Designing a minibinder against a cupin domain protein

A leucine sits in a loop of the target, a cupin domain-containing protein from Alphaproteobacteria, right beside a glutamate. With a nearby valine and tyrosine, it forms a hydrophobic patch bordered by negative charge, and this is where a 92-residue minibinder is modelled to sit.

Target sequence: MAKVIRVSDKSDIQEAPGLDAVAELGIEYGVLAEMPARGLSFAKGRVPSGGTVPMHAGPGDYALFVTAGSGFLTLYNAEGAETDRLRYAPGDLILFPPNSQHGWINDAETDFEWFGVDIAAG

Starting binder: RKYYLRVTVENKSTKRNNFLVKIKPPSGKAADLQNFLTVAAGATDTFDVELPKSFIESGTVTVEADAKNKSQITEVDLSNPDKLPVGFYKRD

The two are predicted to dock like this:
């Protein structure tokens, strides 16, 4: 049966199981739904206003759709030095290959929020 | 020639947990490599991290896996480049 999940609604965040803070990254993150037979999970993430997120990566392919907020995606070379800053805004789609080292700068007065699809490596 | 450290994370708890896996070179000459992932209750996830040449040349790295209210630290010897270990980490 079809299911409606309201990603942008703050009430849906309260009903989603465990938006857990990842304190060392400065991210709040929670899985909204899964299709485990296809290696997919669907998640919501947030970086509070004024937050920064240090260099990190995920092990799978990740598709990130910006649902709120504008700021910067920081990119890094293999040695861990920042090489680029790319602006993101609501409606942008950002694609991360496995092990893409990146970070975030939310220098805005509002939260940065996204919807993400994690695609298992194999 | 590229080198990879293979990391395995096991979530032995009854809840999905967020994990931050850090690969730290000694003496702070390079930034830590950090991998964020979520692992379902009772599940295992395995992934490869490409190690920069500077990590190999340091001879040792520390692998730290952080989850809610728990950290685990393992030192990995890289001094023999022809016999690099497959990194392995379990959360109890």
């Amino acid at each position: 049966m079809a299911k409606v999940i309201r990603v942008s609604d703050k009430s849906d965040i309260q009903e989603a199981p465990g938006l857990d803070a990842v304190a060392e990254l400065g991210i709040e993150y929670g899985v909204l739904a899964e299709m485990p037979a296809r290696g997919l999970s669907f998640a919501k993430g947030r970086v509070p206003s004024g937050g920064t997120v240090p260099m990190h990566a995920g092990p799978g392919d990740y598709a990130l759709f910006v649902t709120a907020g504008s700021g910067f995606l920081t990119l890094y070379n293999a040695e861990g030095a920042e090489t680029d800053r790319l602006r993101y805004a609501p409606g942008d789609l950002i694609l991360f290959p496995p092990n893409s080292q990146h970070g975030w700068i939310n220098d805005a007065e509002t939260d940065f929020e996204w919807f993400g699809v994690d695609i298992a490596a194999g | 020639r590229k080198y990879y450290l293979r990391v395995t994370v096991e979530n032995k708890s009854t809840k999905r947990n967020n994990f931050l896996v850090k690969i730290k070179p000694p003496s702070g000459k390079a930034a830590d490599l950090q991998n964020f992932l979520t692992v379902a209750a009772g599940a295992t996830d395995t992934f490869d991290v490409e190690l920069p040449k500077s990590f190999i040349e340091s001879g040792t790295v520390t692998v730290e896996a952080d989850a809610k209210n728990k950290s685990q630290i393992t030192e990995v010897d890289l001094s023999n480049p022809d016999k690099l270990p497959v990194g392995f980490y379990k959360r109890d």

All structures here are computed, and the effect of each edit is inferred from the predicted interface rather than measured.

At the start, the binder's third strand runs alongside the target, with Q34 and F36 making backbone hydrogen bonds to target A57. Binder F36 rests on that leucine, L25, and on target V22 and Y29, while binder L37 and F47 cover target P59. On the binder's second strand, N18 meets target V22, L20 meets target L25, and K22 forms a salt bridge with target E24. From a loop, binder R16 pairs with target E34. Each trial edits the running best binder.

What happens with A30→E in a loop and F36→I on the third strand?

Result: The variant underperforms in silico. Binder A30 only grazes target E79, whereas F36 covers the hydrophobic patch. Losing the broad ring is the likelier cause, but the variant has no reliable pose to confirm it.

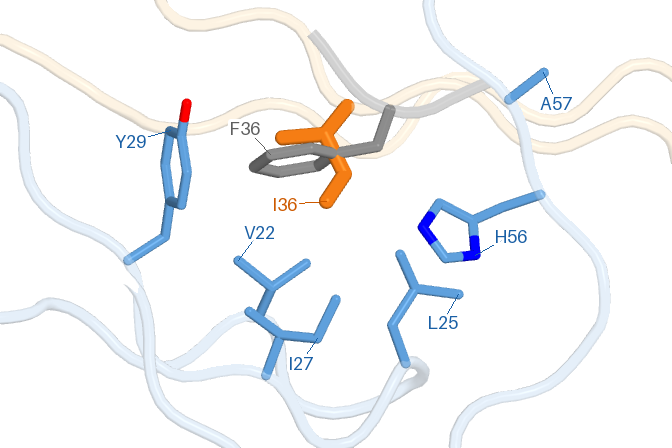
F36→I, with the old side chain in gray, the new one in orange, and target residues including V22, L25 and Y29 in blue. Here and below, any dashes link polar atoms that lie close in one sampled model; a bond that most other predictions lack is treated as absent in the text.

How about R16→D in a loop with L20→R on the second strand?

Result: These edits are predicted to destabilize the complex greatly, and the binder's placement becomes uncertain. An acid replaces the partner of target E34, and a charge replaces the leucine against target L25. Either could be costly.

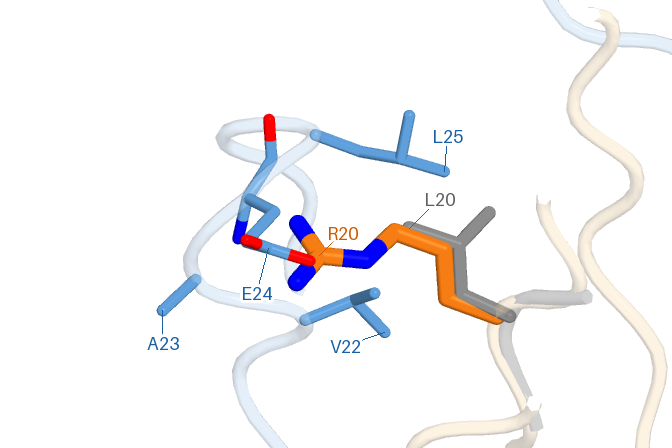
L20→R, overlaid on the earlier pose, near target V22, E24 and L25.

What do N18→E and F36→V do on these neighboring strands?

Result: They underperform in silico, with no dependable pose. Valine probably covers less of target V22, L25 and Y29 than phenylalanine does, but its effect cannot be separated from that of the new glutamate.

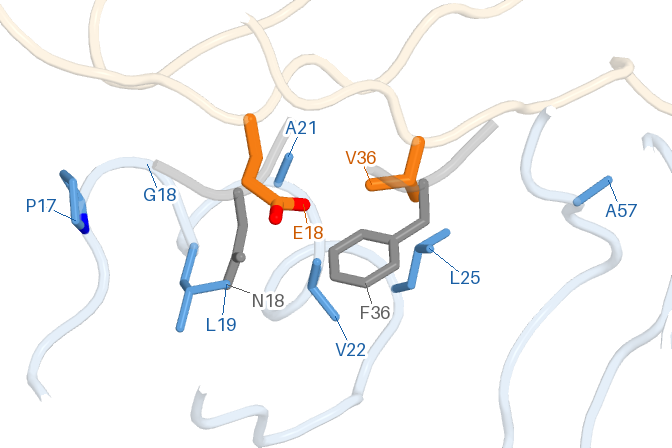
F36→V and N18→E with target A21, V22, L25 and A57.

How does the binder fare with L20→K and the loop edit K68→L?

Result: It underperforms in silico, and its new contacts are uncertain. Binder K68 only brushes target D20, while L20 lies against target L25, a nonpolar neighbor that may suit a charged lysine poorly.

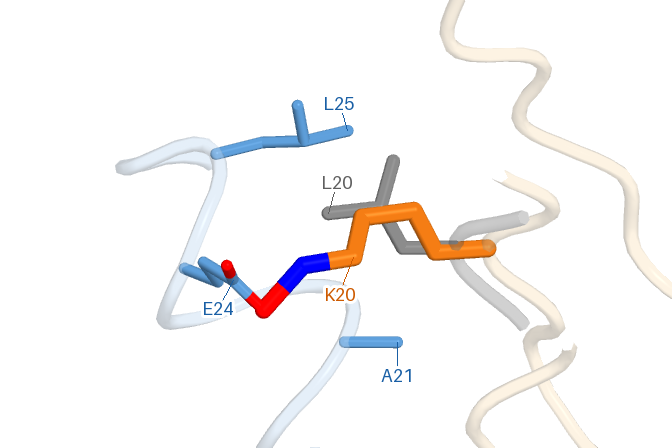
L20→K beside target A21, E24 and L25.

What follows from L20→H with Q34→I on the third strand?

Result: Predicted stability is about unchanged, so the starting design stays. Binder H20 keeps target L25 and adds V22 and E24. Binder I34 gives up glutamine's hydrogen bond to the backbone of target M55, but touches L25 as well as H56. Added packing may offset the lost bond.

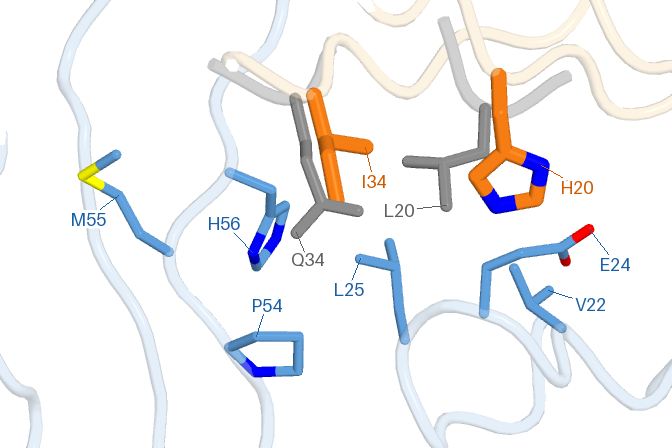
Q34→I and L20→H among target V22, E24, L25, M55 and H56.

And if the same positions take L20→E and Q34→E?

Result: The variant underperforms by a wide margin in silico and cannot be placed with confidence. The original residues touch target L25 and H56. New acids here may be repelled by target E24, which already has binder E64 and D66 nearby.

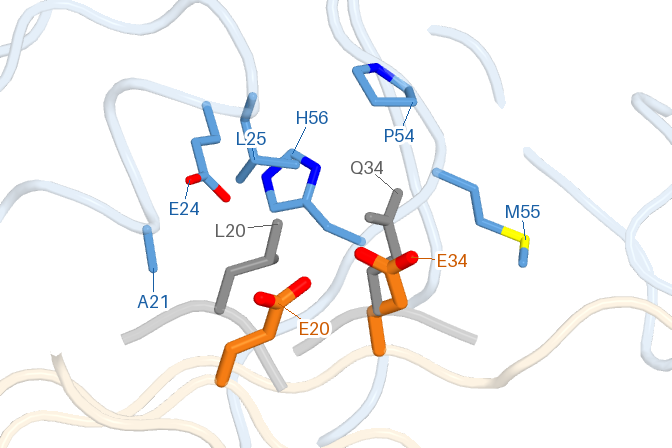
Q34→E and L20→E with target E24, L25, M55 and H56.

What is the effect of K22→A on the second strand with K68→Y?

Result: The pair is predicted to stabilize the complex and is carried forward. The salt bridge from binder K22 to target E24 disappears, and neither new residue keeps a lasting contact with the target, so the contacts do not explain the gain.

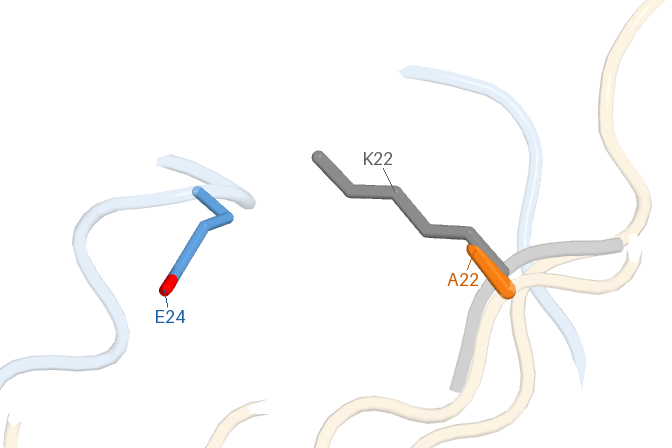
K22→A next to target E24.

Where do R16→M and F36→Y lead?

Result: A large destabilization is predicted, with no trustworthy pose. Methionine cannot form arginine's salt bridge to target E34, and tyrosine adds a polar hydroxyl to a ring that rests on the hydrophobic patch. Either change, or both, may be responsible.

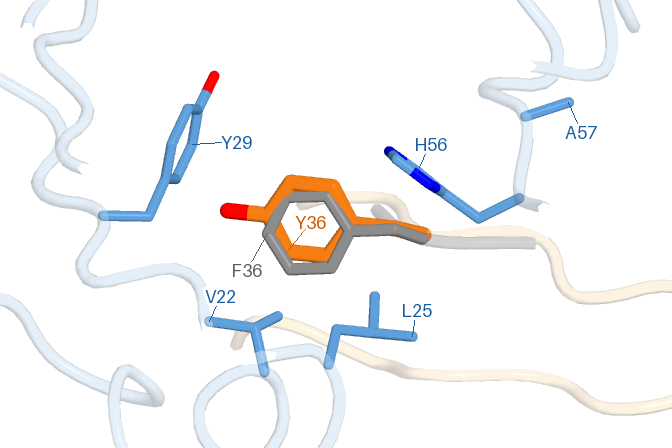
F36→Y with target V22, L25, Y29, H56 and A57.

What if both R16→Y and L20→Y are made?

Result: This design underperforms in silico. Binder Y16 stays on target V31 and hydrogen bonds to its backbone and to target D20, but the salt bridge to target E34 is gone. Binder Y20 touches target E24 and L25, as leucine does in the running best. The new hydrogen bonds may not repay the lost charge pair.

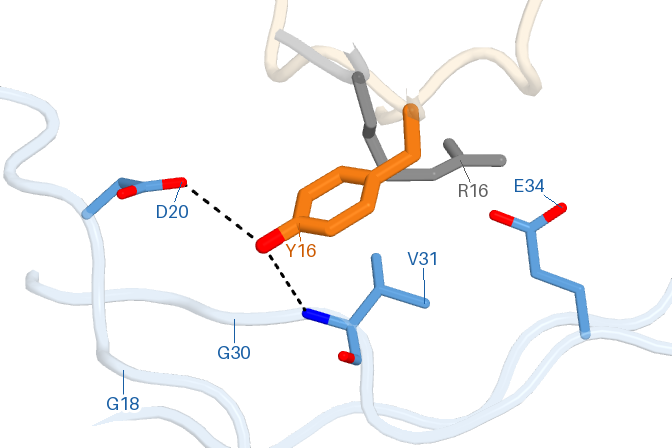
R16→Y among target D20, V31 and E34.

How do N18→E and L20→V work out together on the second strand?

Result: They outperform in silico and join the running best. Binder E18 extends its packing from target V22 to D20 and Y29, while binder V20 keeps target E24 and L25. Elsewhere, binder K15 gains a salt bridge to target D20, F36 reaches target I27, and D66 leans on target E24. This broader fit seems to outweigh placing E18 near the like charge of target D20.

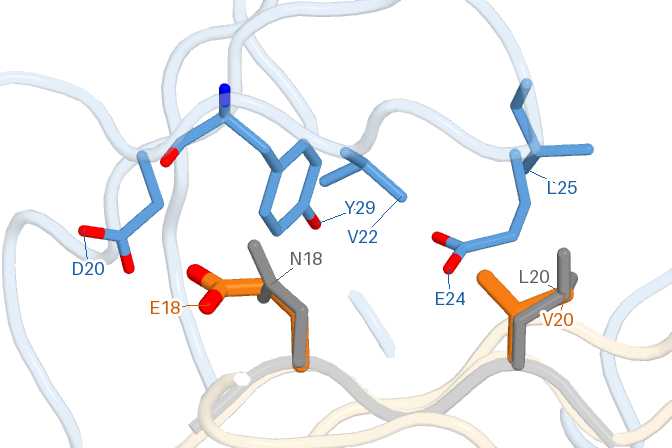
N18→E and L20→V with target D20, V22, E24, L25 and Y29.

What comes of Q34→E with F36→V?

Result: In silico, the variant underperforms badly, and no clear pose emerges. Both positions pair with the backbone of target A57 and touch target L25. Adding a charge at one while shrinking the other plausibly loosens the third strand's hold.

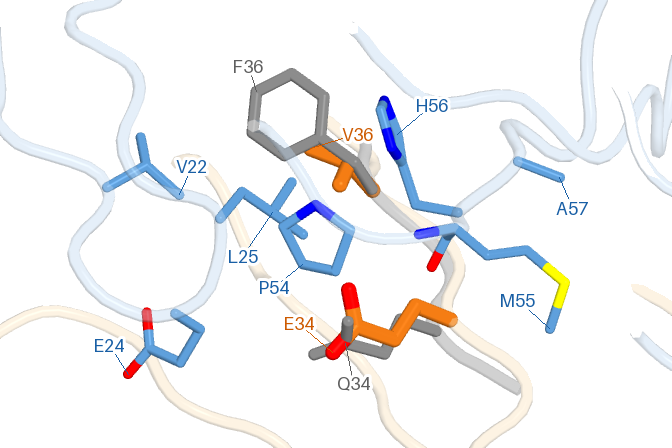
F36→V and Q34→E, overlaid on the earlier pose, with target V22, L25, H56 and A57.

How does R16→Y fare alongside V20→R?

Result: The combination is predicted to destabilize the complex severely, leaving the binder's position unresolved. Likely costs are the loss of the salt bridge to target E34 and a long, charged side chain where valine meets target L25.

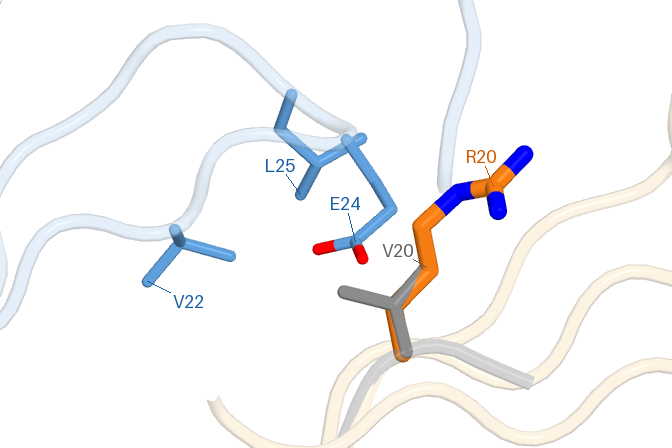
V20→R, overlaid on the earlier pose, near target V22, E24 and L25.

What about R16→H with E18→R?

Result: These edits underperform heavily in silico. Binder H16 still touches target V31 and E34, but a hydrogen bond replaces the salt bridge. Binder R18 keeps target V22 and bonds to the backbone of A21, yet leaves D20 and Y29, and binder K15 loses its bridge to target D20. A positive residue near an acid does not necessarily pair with it.

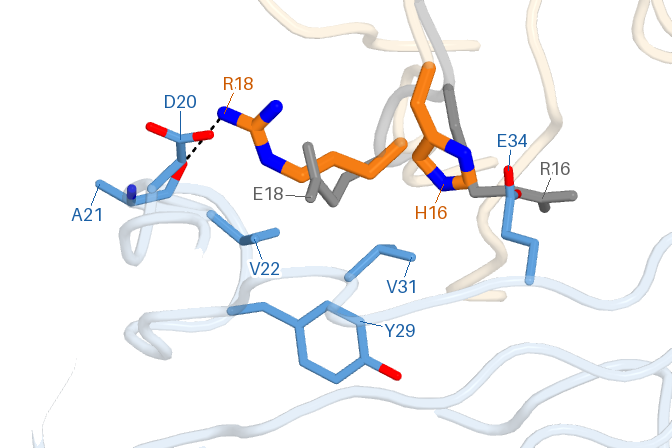
E18→R and R16→H among target D20, A21, V22, Y29, V31 and E34.

What happens when Q34→G is combined with F47→M on the fourth strand?

Result: The complex is predicted to be much less stable, and its geometry is uncertain. Glycine removes the side chain lying on target L25 and H56 and may make the strand more flexible. Methionine may also cover target P59 less well than a flat ring.

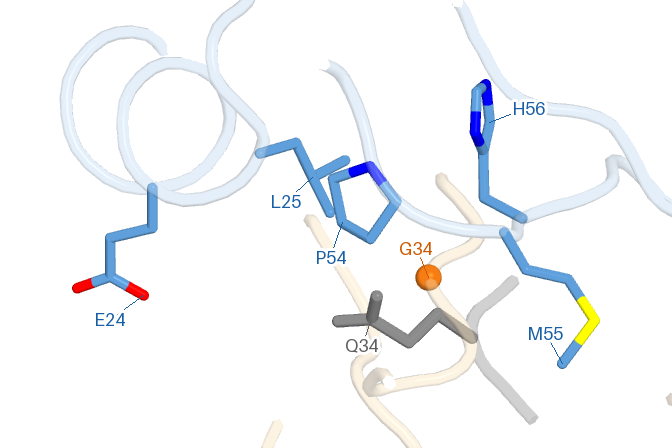
Q34→G beside target L25, P54, M55 and H56.

How do the adjacent edits Q34→Y and N35→T turn out?

Result: The design outperforms in silico and becomes the running best. Binder Y34 loses the hydrogen bond to target M55 but adds P54 to its packing on L25 and H56, keeping the backbone pairing with A57. Aromatic rings often sit well against proline. Binder T35 only skims target A57 and P59, though threonine's preference for strands could contribute.

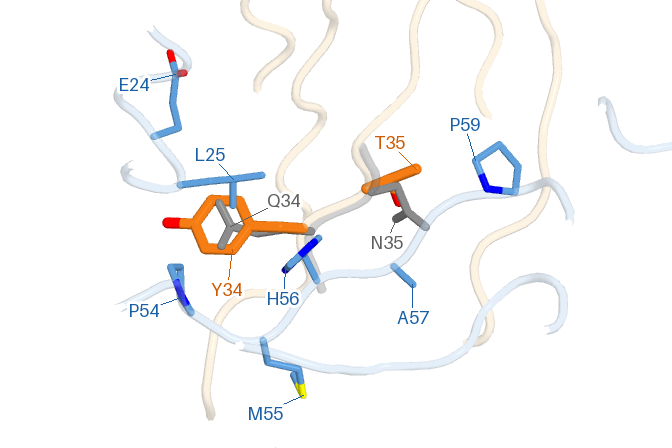
Q34→Y and N35→T with target L25, P54, H56, A57 and P59.

What do E18→D and Y34→W bring?

Result: They are predicted to destabilize the complex sharply. Binder W34 keeps tyrosine's contacts and adds target E24, and T35 settles on target P59. The shorter D18 stays near the charge of target D20 but no longer packs against it or target Y29. Binder K15 loses its salt bridge and R16 its packing on target E34, suggesting that length matters at position 18.

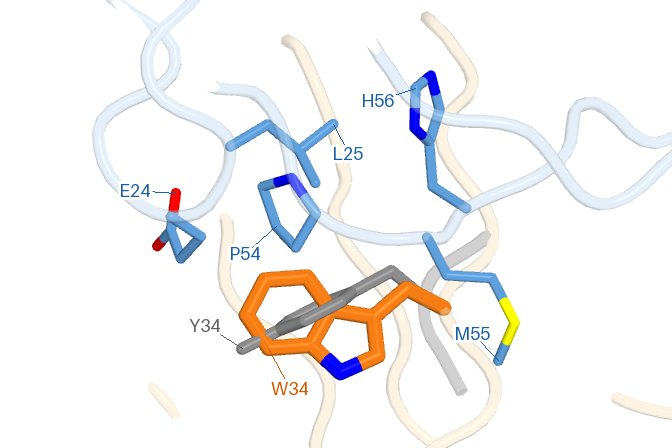
Y34→W with target E24, L25, P54 and H56.

And if Y34→W comes with E18→K instead?

Result: The variant underperforms the running best in silico, though less severely. Binder K18 touches only target V22, and the K15 salt bridge is again absent. Binder V20 also slips off target L25, and T38 off target Y29. Tryptophan is never tried alone, so its share is unclear.

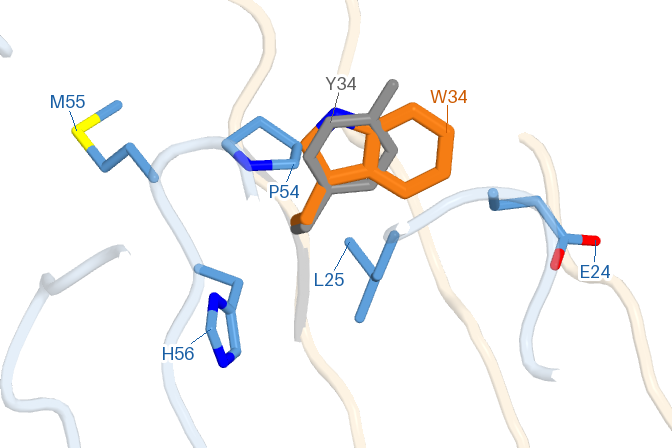
Y34→W beside target E24, L25, P54, M55 and H56.

What is the outcome of F36→L and T38→S on the third strand?

Result: Destabilization is predicted. Binder L36 keeps target L25 and the backbone pairing but lets go of V22, I27 and Y29. Binder S38 loses threonine's contact with target Y29, and E18 stops packing against target D20. The smaller side chains appear to leave the patch underfilled.

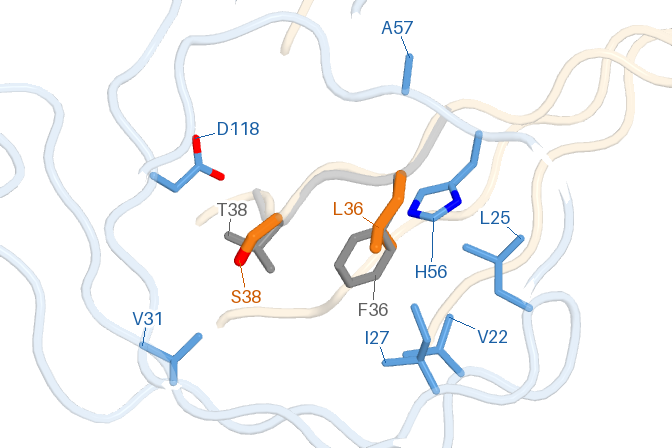
F36→L and T38→S with target V22, L25, I27 and V31.

How does the binder respond to R16→K with E18→R?

Result: It underperforms by a large margin in silico. Binder K16 preserves the salt bridge to target E34 but loses V31. Binder R18 again trades target D20 and Y29 for the backbone of A21, while binder K15 loses its bridge and T38 leaves target Y29. Keeping the charge at position 16 is not enough in this pairing.

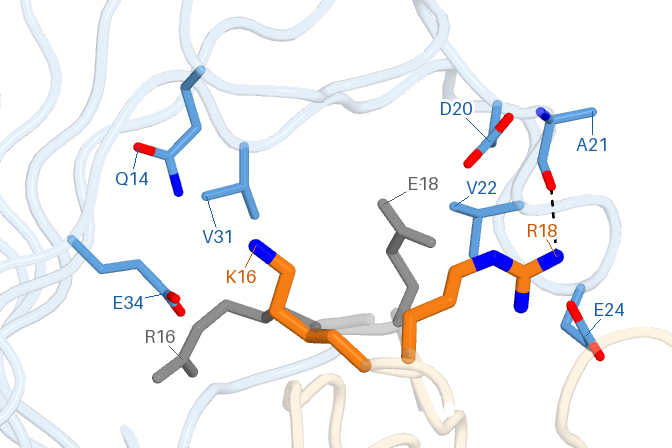
E18→R and R16→K among target D20, A21, V22, V31 and E34.

The overall best design carries N18→E, L20→V, K22→A, Q34→Y, N35→T and K68→Y. It far outperforms the start in silico, and its interface is predicted with confidence.

Final binder: RKYYLRVTVENKSTKRNEFVVAIKPPSGKAADLYTFLTVAAGATDTFDVELPKSFIESGTVTVEADAYNKSQITEVDLSNPDKLPVGFYKRD

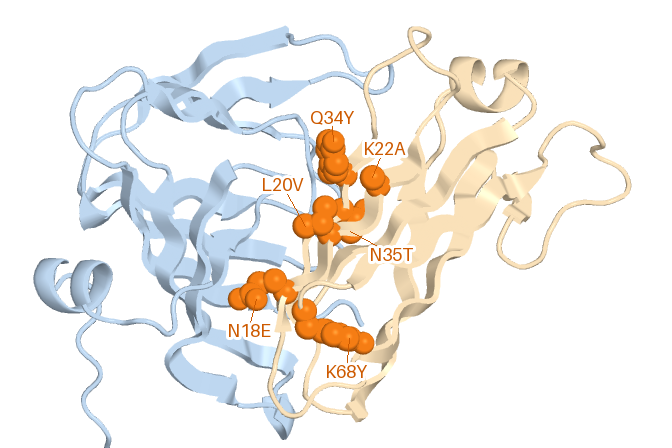
The final complex, with the target in pale blue, the binder in pale orange, and side chains that differ from the start as orange spheres.

What does this target want from a binder? Every trial pairs two edits, so preferences at single positions remain inferences. The predictions favor a strand that pairs with the backbone of target A57 and presents aromatic side chains: phenylalanine at binder position 36, over target V22, L25, I27 and Y29, and tyrosine at 34, against target L25, P54 and H56. Binder T38 adds packing on target Y29, while L37 and F47 cover target P59.

Beside this core, they favor a compact nonpolar residue such as valine at binder position 20. They also favor glutamate at 18, long enough to reach target Y29 and accompanied by the salt bridge from binder K15 to target D20. Arginine at 16 supplies both packing on target V31 and a charge partner for target E34. The salt bridge from binder position 22 appears dispensable.

The predictions disfavor designs that replace binder R16 or F36, put a charged residue at 20, shorten or reverse the acid at 18, or place glutamate, glycine or tryptophan at 34. Although the site is bordered by acids, they favor close coverage of its hydrophobic patch over added positive charge.